# A nanobody against the BAH domain of rice DNA methyltransferase 1A

The target is the BAH domain of DNA (cytosine-5)-methyltransferase 1A from Oryza sativa subsp. japonica.

Target sequence: LSISVGATVTTEDDSGETIMCFVEYMYEKLDGKNMIHGIILQEGSQTVLGNAANDREVFLTNDCLEFEASDIKELVTVNIQSLPWGHKYRKENSEAKRIEKAKAEERKRKGLPVEYICKSLYWPEKGGFFSLP

Starting nanobody, numbered sequentially along the chain: QVQLQESGGGLVQAGGSLRLSCTTSGFTSIYYAMSWFRQAPGEEREFVGEILGRRGTTRYADSVKGRFTISRDNAKNTFYLQMNSLKTEDTAVYYCARKSVLIRDYEDPKNYDPWGQGTQVTVSS

Co-folded model of the target and the binder:
Amino acid sequence: LSISVGATVTTEDDSGETIMCFVEYMYEKLDGKNMIHGIILQEGSQTVLGNAANDREVFLTNDCLEFEASDIKELVTVNIQSLPWGHKYRKENSEAKRIEKAKAEERKRKGLPVEYICKSLYWPEKGGFFSLP
Amino acid sequence: QVQLQESGGGLVQAGGSLRLSCTTSGFTSIYYAMSWFRQAPGEEREFVGEILGRRGTTRYADSVKGRFTISRDNAKNTFYLQMNSLKTEDTAVYYCARKSVLIRDYEDPKNYDPWGQGTQVTVSS
């Protein structure tokens, strides 16, 4: 399995919960193990948005994990949309949202893997959403 | 920066109860494993229990199972150790600490960073 910087991957924590990470960088430890430094992605349903969240939307956080590349479970497609999060951003992107939703429904009908979207940074300690860097 | 601060320690009689608090800042604790350790004089730090990840799965050392309970209040950035049926052998400095949710060896103190400063619990007979 080939992994590059900028990919999104999943791994599991010790309780079996799936964690989604954006690969920020990789390095090799002195013992030869290949390590991933991943930025945690959070599903929108588990933010203050709750049930209003799009089930395909994920958010970058300010929290990270380091793990061995051998612990990667799967690659996940996340479409990064660098537009500002907000009312104007949502309005200006209403046609893009409709197109993305139609594509997601077609993939679901075909049994293809879910493709996620990421529009914002979520910083729960500060209680807010912020523009992607 | 990333900080942990324990509170709630004190002197208590055997059979009594005490609740410790660990207040966190600079990170989001539900993305990590948050653990309590204790250290009696002349001994190594000993794992007491943890609360893991977003689900809040808990586990405990055998010596405290059924007597101690870990919980958290994410709105206050705080997690707790409720200690019931205290025994004199529970006397120790209690520390809270953070570990990656991916490190499976939860009993090794070297896997934790950062640590709190500790709070003394003394159980008298």
């Amino acid at each position: 399995l080939s992994i590059s910087v900028g990919a999104t991957v999943t791994t599991e924590d010790d309780s079996g919960e799936t964690i989604m990470c954006f690969v920020e960088y990789m390095y090799e430890k002195l013992d030869g193990k290949n390590m991933i430094h991943g930025i945690i992605l959070q599903e929108g349903s588990q933010t203050v948005l709750g049930n209003a969240a799009n089930d395909r939307e994920v958010f970058l956080t300010n929290d990270c994990l380091e793990f061995e590349a051998s612990d990667i479970k799967e690659l996940v497609t996340v479409n990064i949309q660098s537009l500002p999060w907000g009312h104007k951003y949502r309005k200006e992107n209403s046609e893009a949202k409709r197109i993305e939703k139609a594509k997601a429904e077609e993939r679901k009908r075909k049994g293809l893997p879910v493709e996620y979207i990421c529009k914002s940074l979520y910083w729960p300690e500060k209680g807010g959403f912020f523009s992607l860097p | 920066q990333v900080q942990l601060q324990e509170s709630g320690g004190g002197l208590v009689q055997a059979g009594g109860s005490l609740r410790l608090s660990c207040t966190t800042s600079g990170f989001t604790s539900i993305y990590y494993a948050m653990s309590w350790f204790r250290q009696a004089p002349g001994e190594e730090r000993e794992f007491v229990g943890e609360i893991l990840g977003r689900r809040g799965t808990t586990r405990y050392a055998d010596s405290v199972k059924g007597r101690f309970t870990i919980s958290r209040d994410n709105a206050k950035n705080t997690f707790y150790l409720q200690m019931n049926s205290l025994k004199t052998e529970d006397t120790a400095v209690y520390y809270c600490a953070r570990k990656s949710v991916l490190i499976r060896d939860y009993e090794d103190p070297k896997n934790y960073d950062p640590w709190g400063q500790g709070t003394q619990v003394t159980v008298s007979s």

All structures and binding changes described here are computational predictions, not experimental observations.

## CDR3 and its neighboring loops

Does R104Y make the nanobody less effective at binding the target?

Result: Yes, predicted binding falls, and the starting design remains the parent sequence, the best so far and the basis for the next mutant. In CDR3, R104 rests against target D14 and forms a salt bridge with it. Tyrosine removes the positive charge, a plausible cause, though the mutant cannot be placed reliably on the target.

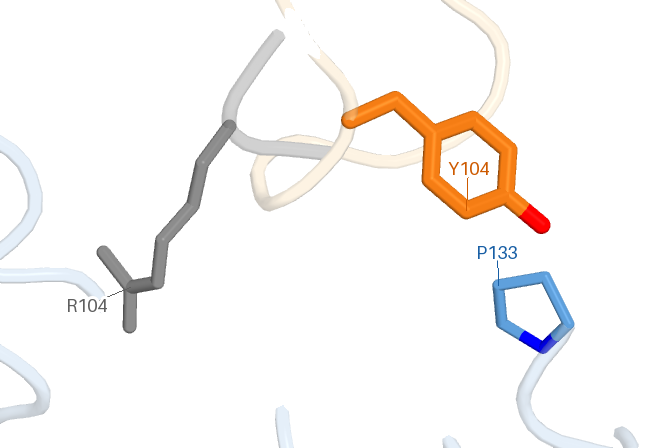
R104Y near target P133, with the old binder laid onto the new pose, the old side chain gray, the new one orange and target residues blue. Here and below, any dashes link polar atoms that lie close in one sampled model; the discussion ignores those that don't recur across predictions.

If we swap in V101I, does the binder hold onto the target any differently?

Result: Yes, it is predicted to lose hold, so valine stays. V101 in CDR3 lies against target D13 and L65, and its backbone hydrogen-bonds to that of target D14. The mutant's pose is uncertain; the extra methyl group may crowd this close approach.

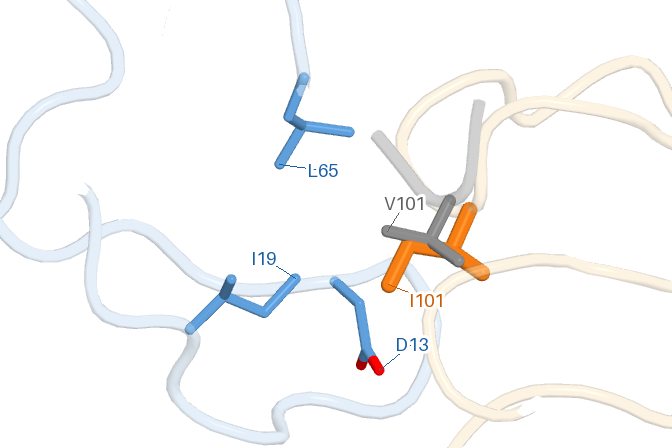
V101I with target D13, I19 and L65.

Should G56D+L102F be avoided?

Result: Yes, computed binding drops, and the pair is discarded. G56 in CDR2 has no lasting target contact, while L102 in CDR3 nestles among target T11, D13, L65 and F67. Phenylalanine may be too bulky there, or the acidic target may repel aspartate. With the edits combined and no dependable pose, we cannot tell.

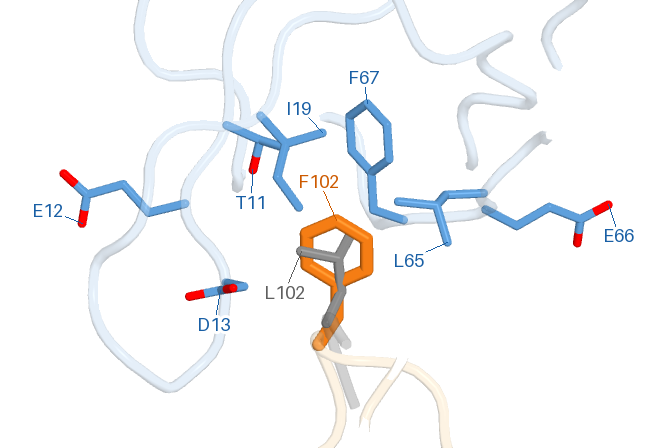
L102F with target T11, D13, L65 and F67.

## CDR1 and CDR2

Would dropping T28N from the panel mean missing a better binder?

Result: Probably not, as predicted binding appears to decline, and threonine stays. T28 in CDR1 hydrogen-bonds to target D63 through both backbone and side chain. Asparagine is also polar, but its longer reach may spoil that geometry. The mutant's placement is unresolved.

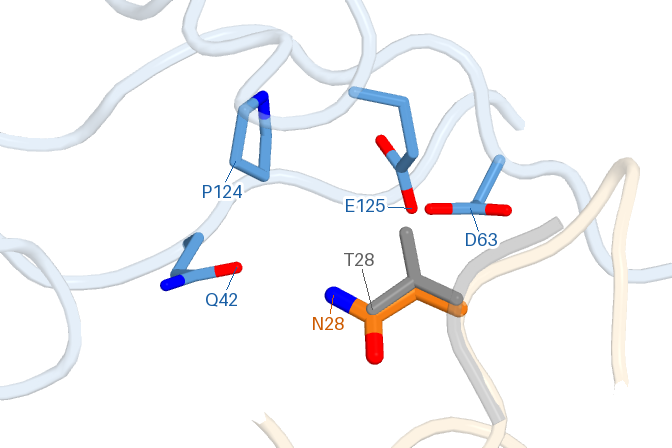
T28N with target Q42, D63, P124 and E125.

Does L52S+D108N render the binder less effective?

Result: No, it is predicted to be more effective and becomes the parent sequence. L52 in CDR2 presses against target D14 and S15, which serine only grazes. Position 108 in CDR3 makes no steady contact either way, but shedding a negative charge may suit this acidic surface. Neither edit can take the credit alone.

Elsewhere, binder Y32 gains contacts with target C64 and L65, and binder R54 with target E17. Losses include the salt bridge from binder R59 to target D14.

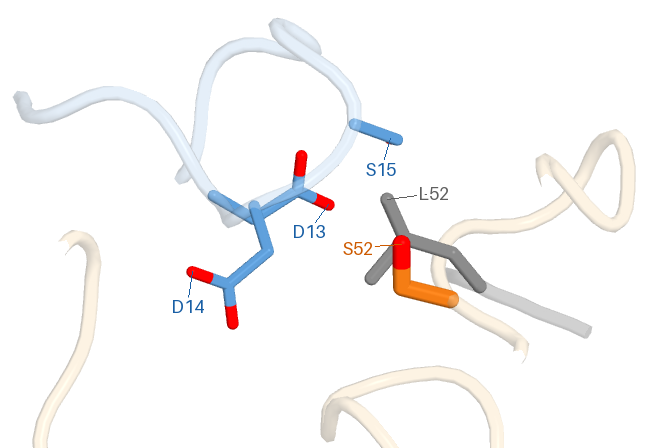
L52S with target D13, D14 and S15.

With T28M in place, does the binder's hold change?

Result: Yes, the modelled hold is far weaker, and the edit is rejected. Methionine lacks the hydroxyl that threonine offers target D63, and no reliable pose emerges. Together with T28N, this suggests that a short hydrogen-bond donor fits best.

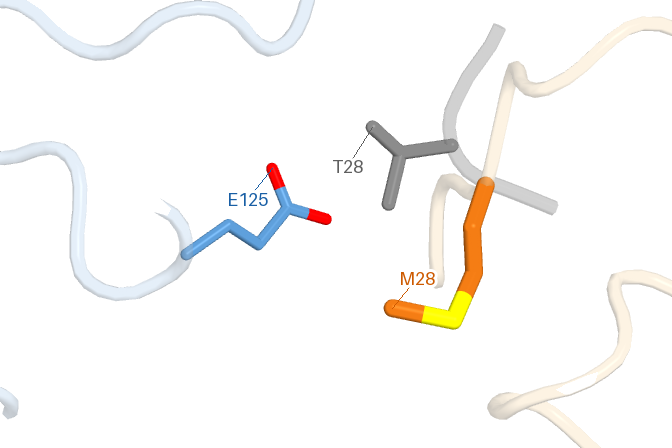
T28M near target E125, with the old binder laid onto the new pose.

Should we steer clear of R54K?

Result: No, it slightly boosts predicted binding and joins the parent sequence. At this CDR2 position, both residues lean on target Q46 and hydrogen-bond through their backbone to target E17. The contacts do not explain the small gain.

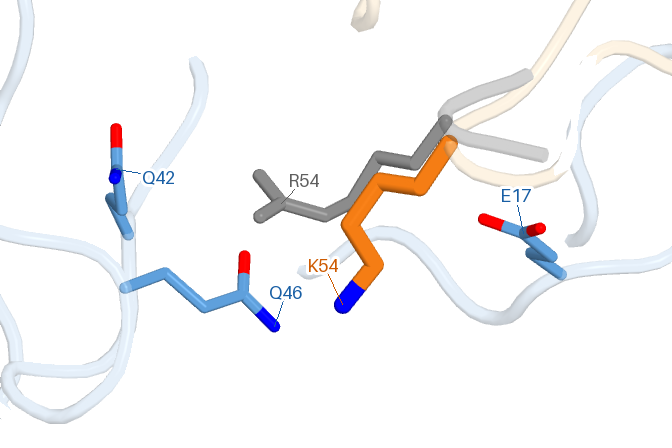
R54K with target E17, Q42 and Q46.

Suppose we leave out A33R. Do we miss a better binder?

Result: No, computed binding declines sharply, so alanine stays. A33 in CDR1 sits against target D14. Arginine could in principle pair with that aspartate, but the mutant has no trustworthy pose. A complementary charge probably cannot help where there is room only for a small side chain.

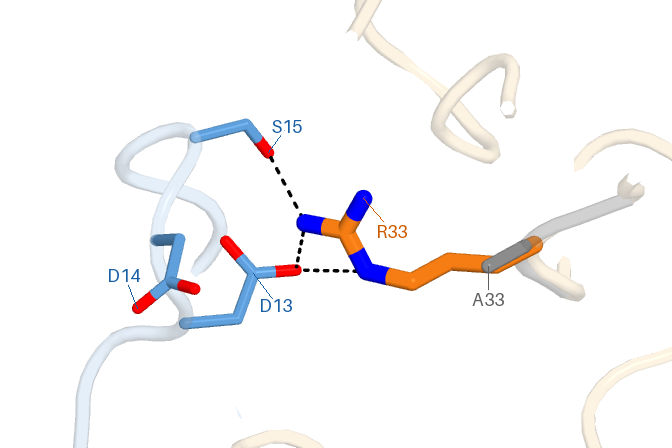
A33R with target D13, D14 and S15, the old binder laid onto the new pose.

## The target's C64–E68 strand and D14–S15 loop

Does S100I weaken the binder?

Result: No, predicted binding strengthens, and the edit is carried forward. Position 100 in CDR3 keeps its backbone-to-backbone hydrogen bond with target E66, while isoleucine adds packing against target C64. Binder I103 also gains contact with target D13. A β-branched, hydrophobic side chain plausibly suits this spot, since it favors an extended backbone and can cover the neighboring strand.

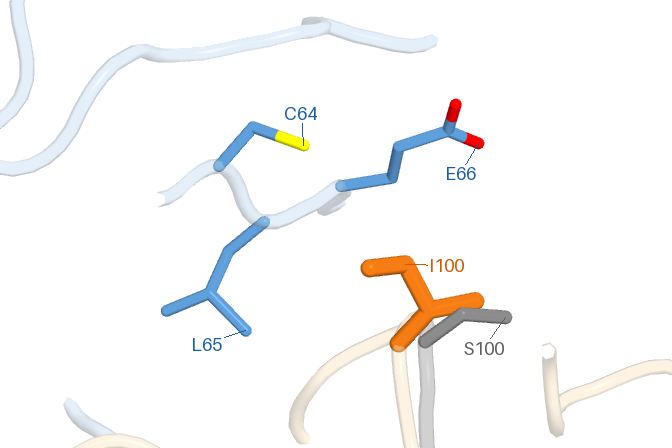
S100I with target C64, L65 and E66.

If we restore arginine with K54R, is the hold any different?

Result: Not really; the prediction is about the same, and K54 stays. In this parent sequence, lysine only brushes target Q42 and Q46, and arginine is similarly loose near target D13, S15, E17 and Q46. Any preference between them seems small and dependent on context.

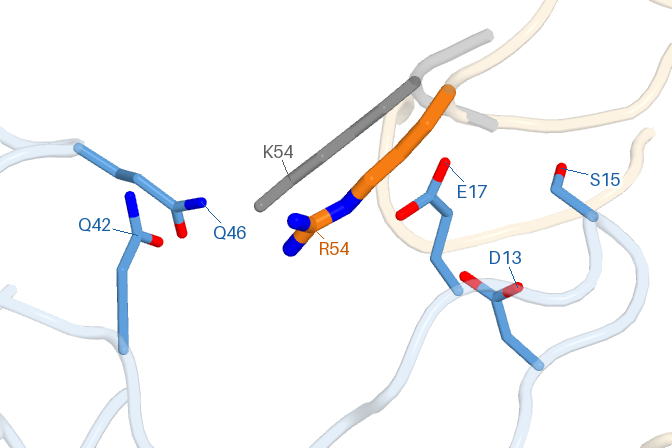
K54R with target D13, S15, E17, Q42 and Q46.

Is S52T an edit to avoid?

Result: Not necessarily; it is neutral in the model, and the parent sequence keeps serine. Threonine's extra methyl group turns a glancing contact with target S15 into packing, while binder I103 trades target D13 for D71. A closer local fit need not improve the whole interface.

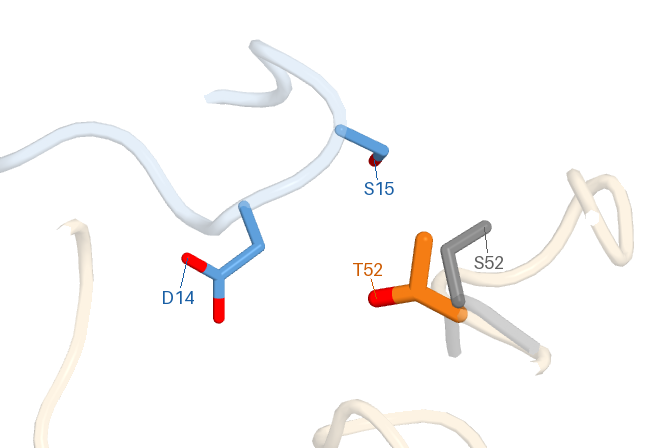
S52T with target D14 and S15.

Would passing over R55K+R104H cost us a better binder?

Result: No, it is expected to bind about equally well and is not adopted. In CDR2, K55 preserves arginine's salt bridge to target E17 and adds packing and a hydrogen bond to the backbone of target S15. In CDR3, R104 by now forms salt bridges with target E68 and D71, whereas H104 finds no steady partner. Binder L102 also loses touch with target F67. Gains and losses may cancel.

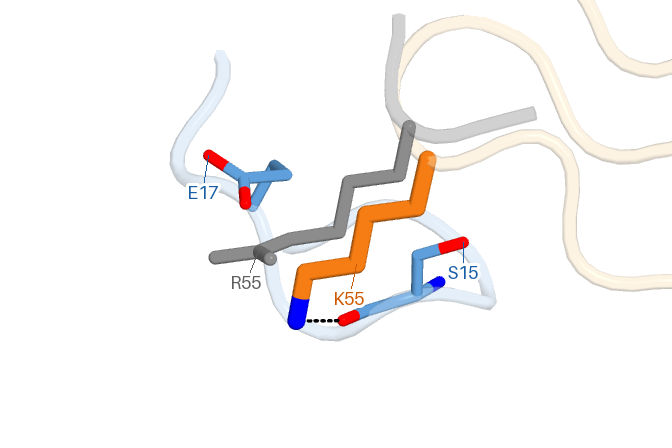
R55K with target S15 and E17.

## CDR1, CDR3 and the target's acidic patches

Does G26N+Y31H make the binder less effective?

Result: Yes, it is predicted to be far less effective, and both CDR1 edits are dropped. G26 only skims target E125, and asparagine has no steady contact. Y31 lies against target I40, Q42, T61 and D63 and hydrogen-bonds to Q42; histidine instead engages target D13 and I19.

Binder T28 and Y32 lose their hydrogen bonds to target D63, although binder S29 gains one. Either the smaller ring or the loss of glycine's flexibility could drive this rearrangement.

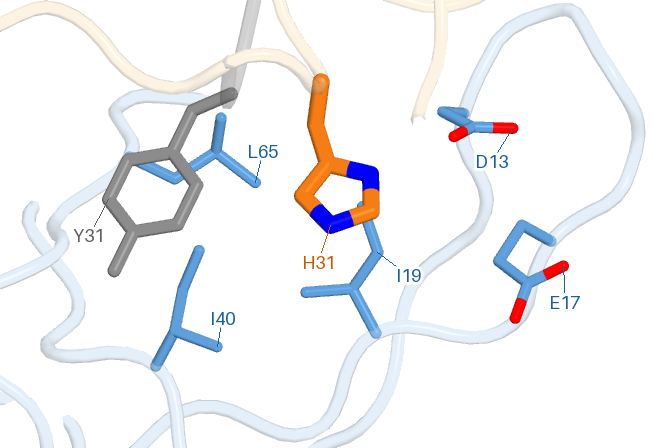
Y31H with target D13, I19 and I40, the old binder laid onto the new pose.

If we bring in S52I+I103K, does the binder grip differently?

Result: Yes, its computed grip is slightly better, making this the parent sequence. I52 packs against target D14 and S15, where serine hardly reaches S15. K103 in CDR3 retains isoleucine's contact with target E12 and its backbone hydrogen bond to target D14, gives up packing on target D13, and adds a salt bridge to E12. Charge pairing is an appealing explanation, but the mutant does not separate it from the packing at 52.

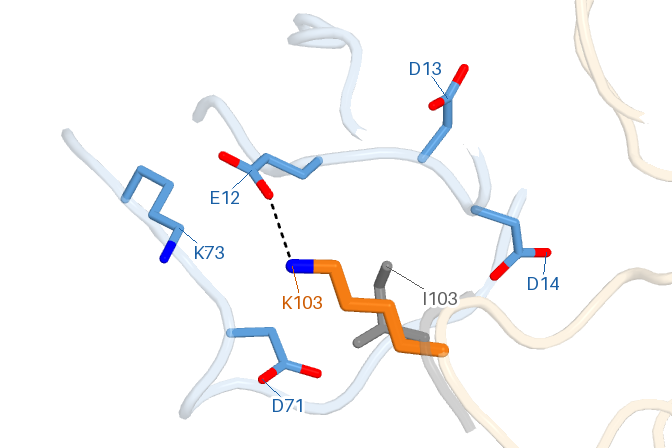
I103K with target E12, D13, D14 and D71.

Should F27H+K99R be avoided?

Result: Yes, predicted binding drops steeply, and neither edit is kept. F27 in CDR1 lightly touches target D63 and E125, while K99 in CDR3 forms a salt bridge with target D14. The mutant cannot be positioned with confidence. Arginine's broader tip may not fit, or histidine may support the shape of CDR1 less well.

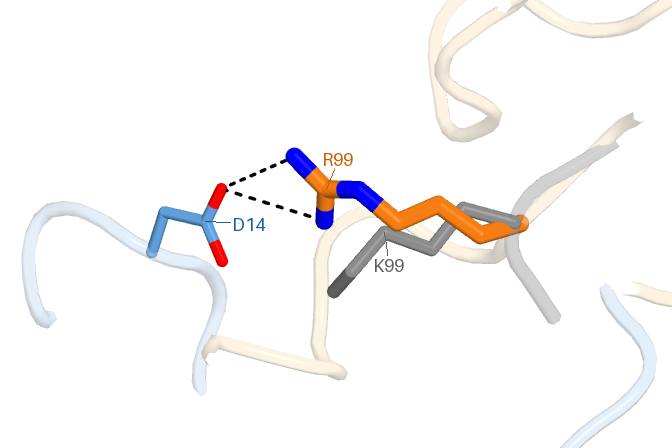
K99R with target D14, the old binder laid onto the new pose.

If T28F+I100H leaves the panel, does a better binder go with it?

Result: No, modelled binding is much weaker, and the parent sequence stands. F28 loses threonine's hydrogen bonds to target D63 and finds no replacement. H100 still touches target L65 and bonds to the backbone of target E66, but lacks isoleucine's backbone pairing and its contact with target C64. The binder shifts, and its Y31 parts from target Q42. The earlier edits at 28 make T28F a suspect, though I100H may contribute.

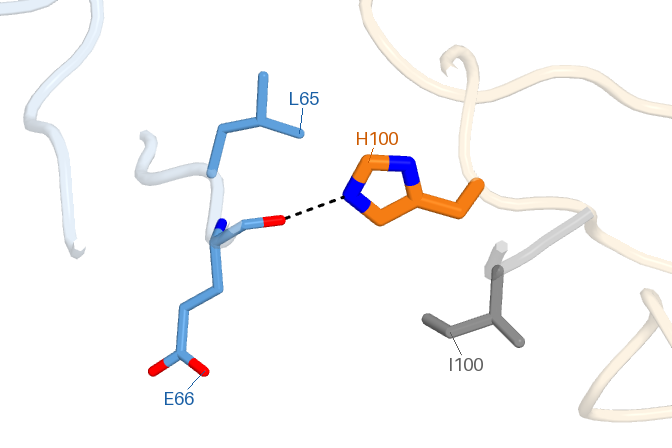
I100H with target L65 and E66, the old binder laid onto the new pose.

Does K103R+R104H reduce the binder's effectiveness?

Result: No, predicted binding improves slightly, and both edits enter the parent sequence. R103 keeps the backbone hydrogen bond to target D14 but forms its salt bridge with target D71 instead of E12. H104 gives up arginine's salt bridges to target E68 and D71, yet still rests on E68 and hydrogen-bonds to it. Since H104 has no steady partner in R55K+R104H, its role probably depends on its neighbors.

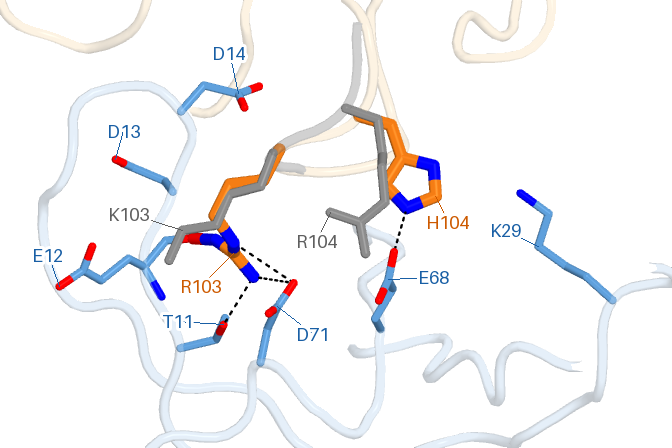
K103R+R104H with target E12, D14, E68 and D71.

If we swap in Y32R+V101R, does the binder hold on any differently?

Result: Not really; the computed hold is much as before, so the parent sequence is unchanged. In CDR1, R32 replaces tyrosine's hydrogen bond to target D63 with a salt bridge and keeps the contacts with target C64 and L65. V101 by now scarcely meets target M35 and E66; arginine packs against M35, forms a salt bridge with E66 and hydrogen-bonds to target Y27.

Further salt bridges appear elsewhere, but binder T28 loses its bonds to target D63, and binder Y31 loses contact with target I40. These losses may offset the new charge pairs.

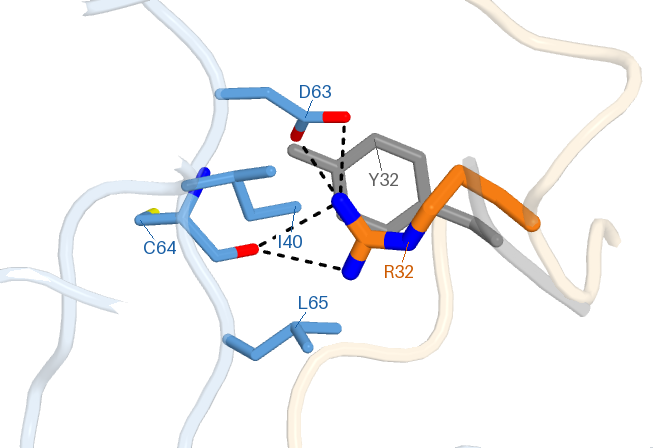
Y32R with target I40, D63, C64 and L65.

## The whole interface

The best design carries L52I+R54K+S100I+I103R+R104H+D108N relative to the start. It is predicted to bind far better, with moderate confidence in the modelled interface.

Its sequence: QVQLQESGGGLVQAGGSLRLSCTTSGFTSIYYAMSWFRQAPGEEREFVGEIIGKRGTTRYADSVKGRFTISRDNAKNTFYLQMNSLKTEDTAVYYCARKIVLRHDYENPKNYDPWGQGTQVTVSS

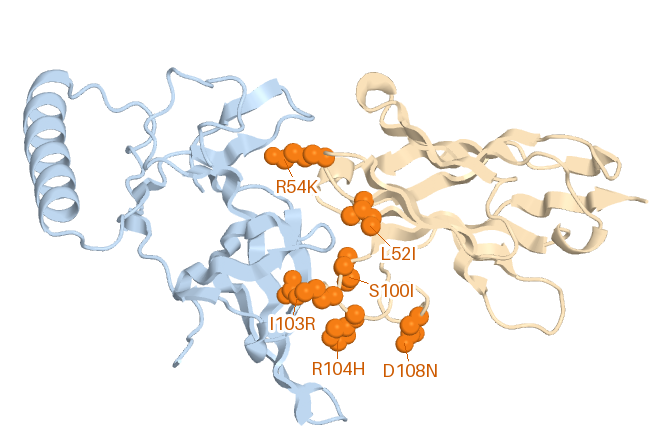
The whole final complex, with the target pale blue, the binder pale orange and side chains that differ from the start as orange spheres.

What does this target want from a binder? In CDR1, the predictions favor a short hydrogen-bond donor, T28, facing target D63, alongside Y31 spread over target I40, T61 and D63. Binder position 32 needs to reach target D63, C64 and L65, as both tyrosine and arginine can.

In CDR3, they favor hydrophobic I100 and L102, whose backbones pair with target E66, with the leucine seated against target D13, L65 and F67. Around this core, positive charges meet acids: binder R55 with target E17, binder K99 with target D14, and binder R103 with target D71. Binder H104 supplies a polar contact to target E68. CDR2 is more forgiving, accepting several side chains at 52 and either lysine or arginine at 54.

The predictions argue against larger residues at binder position 28, arginine at 33 and tyrosine at 104. Isoleucine at 101 is also disfavored, although arginine there is tolerated alongside Y32R. Replacing binder Y31, K99 or L102 looks risky, on evidence from paired edits only. Positive charge appears to suit this acidic target where it has room and leaves the existing hydrogen bonds intact.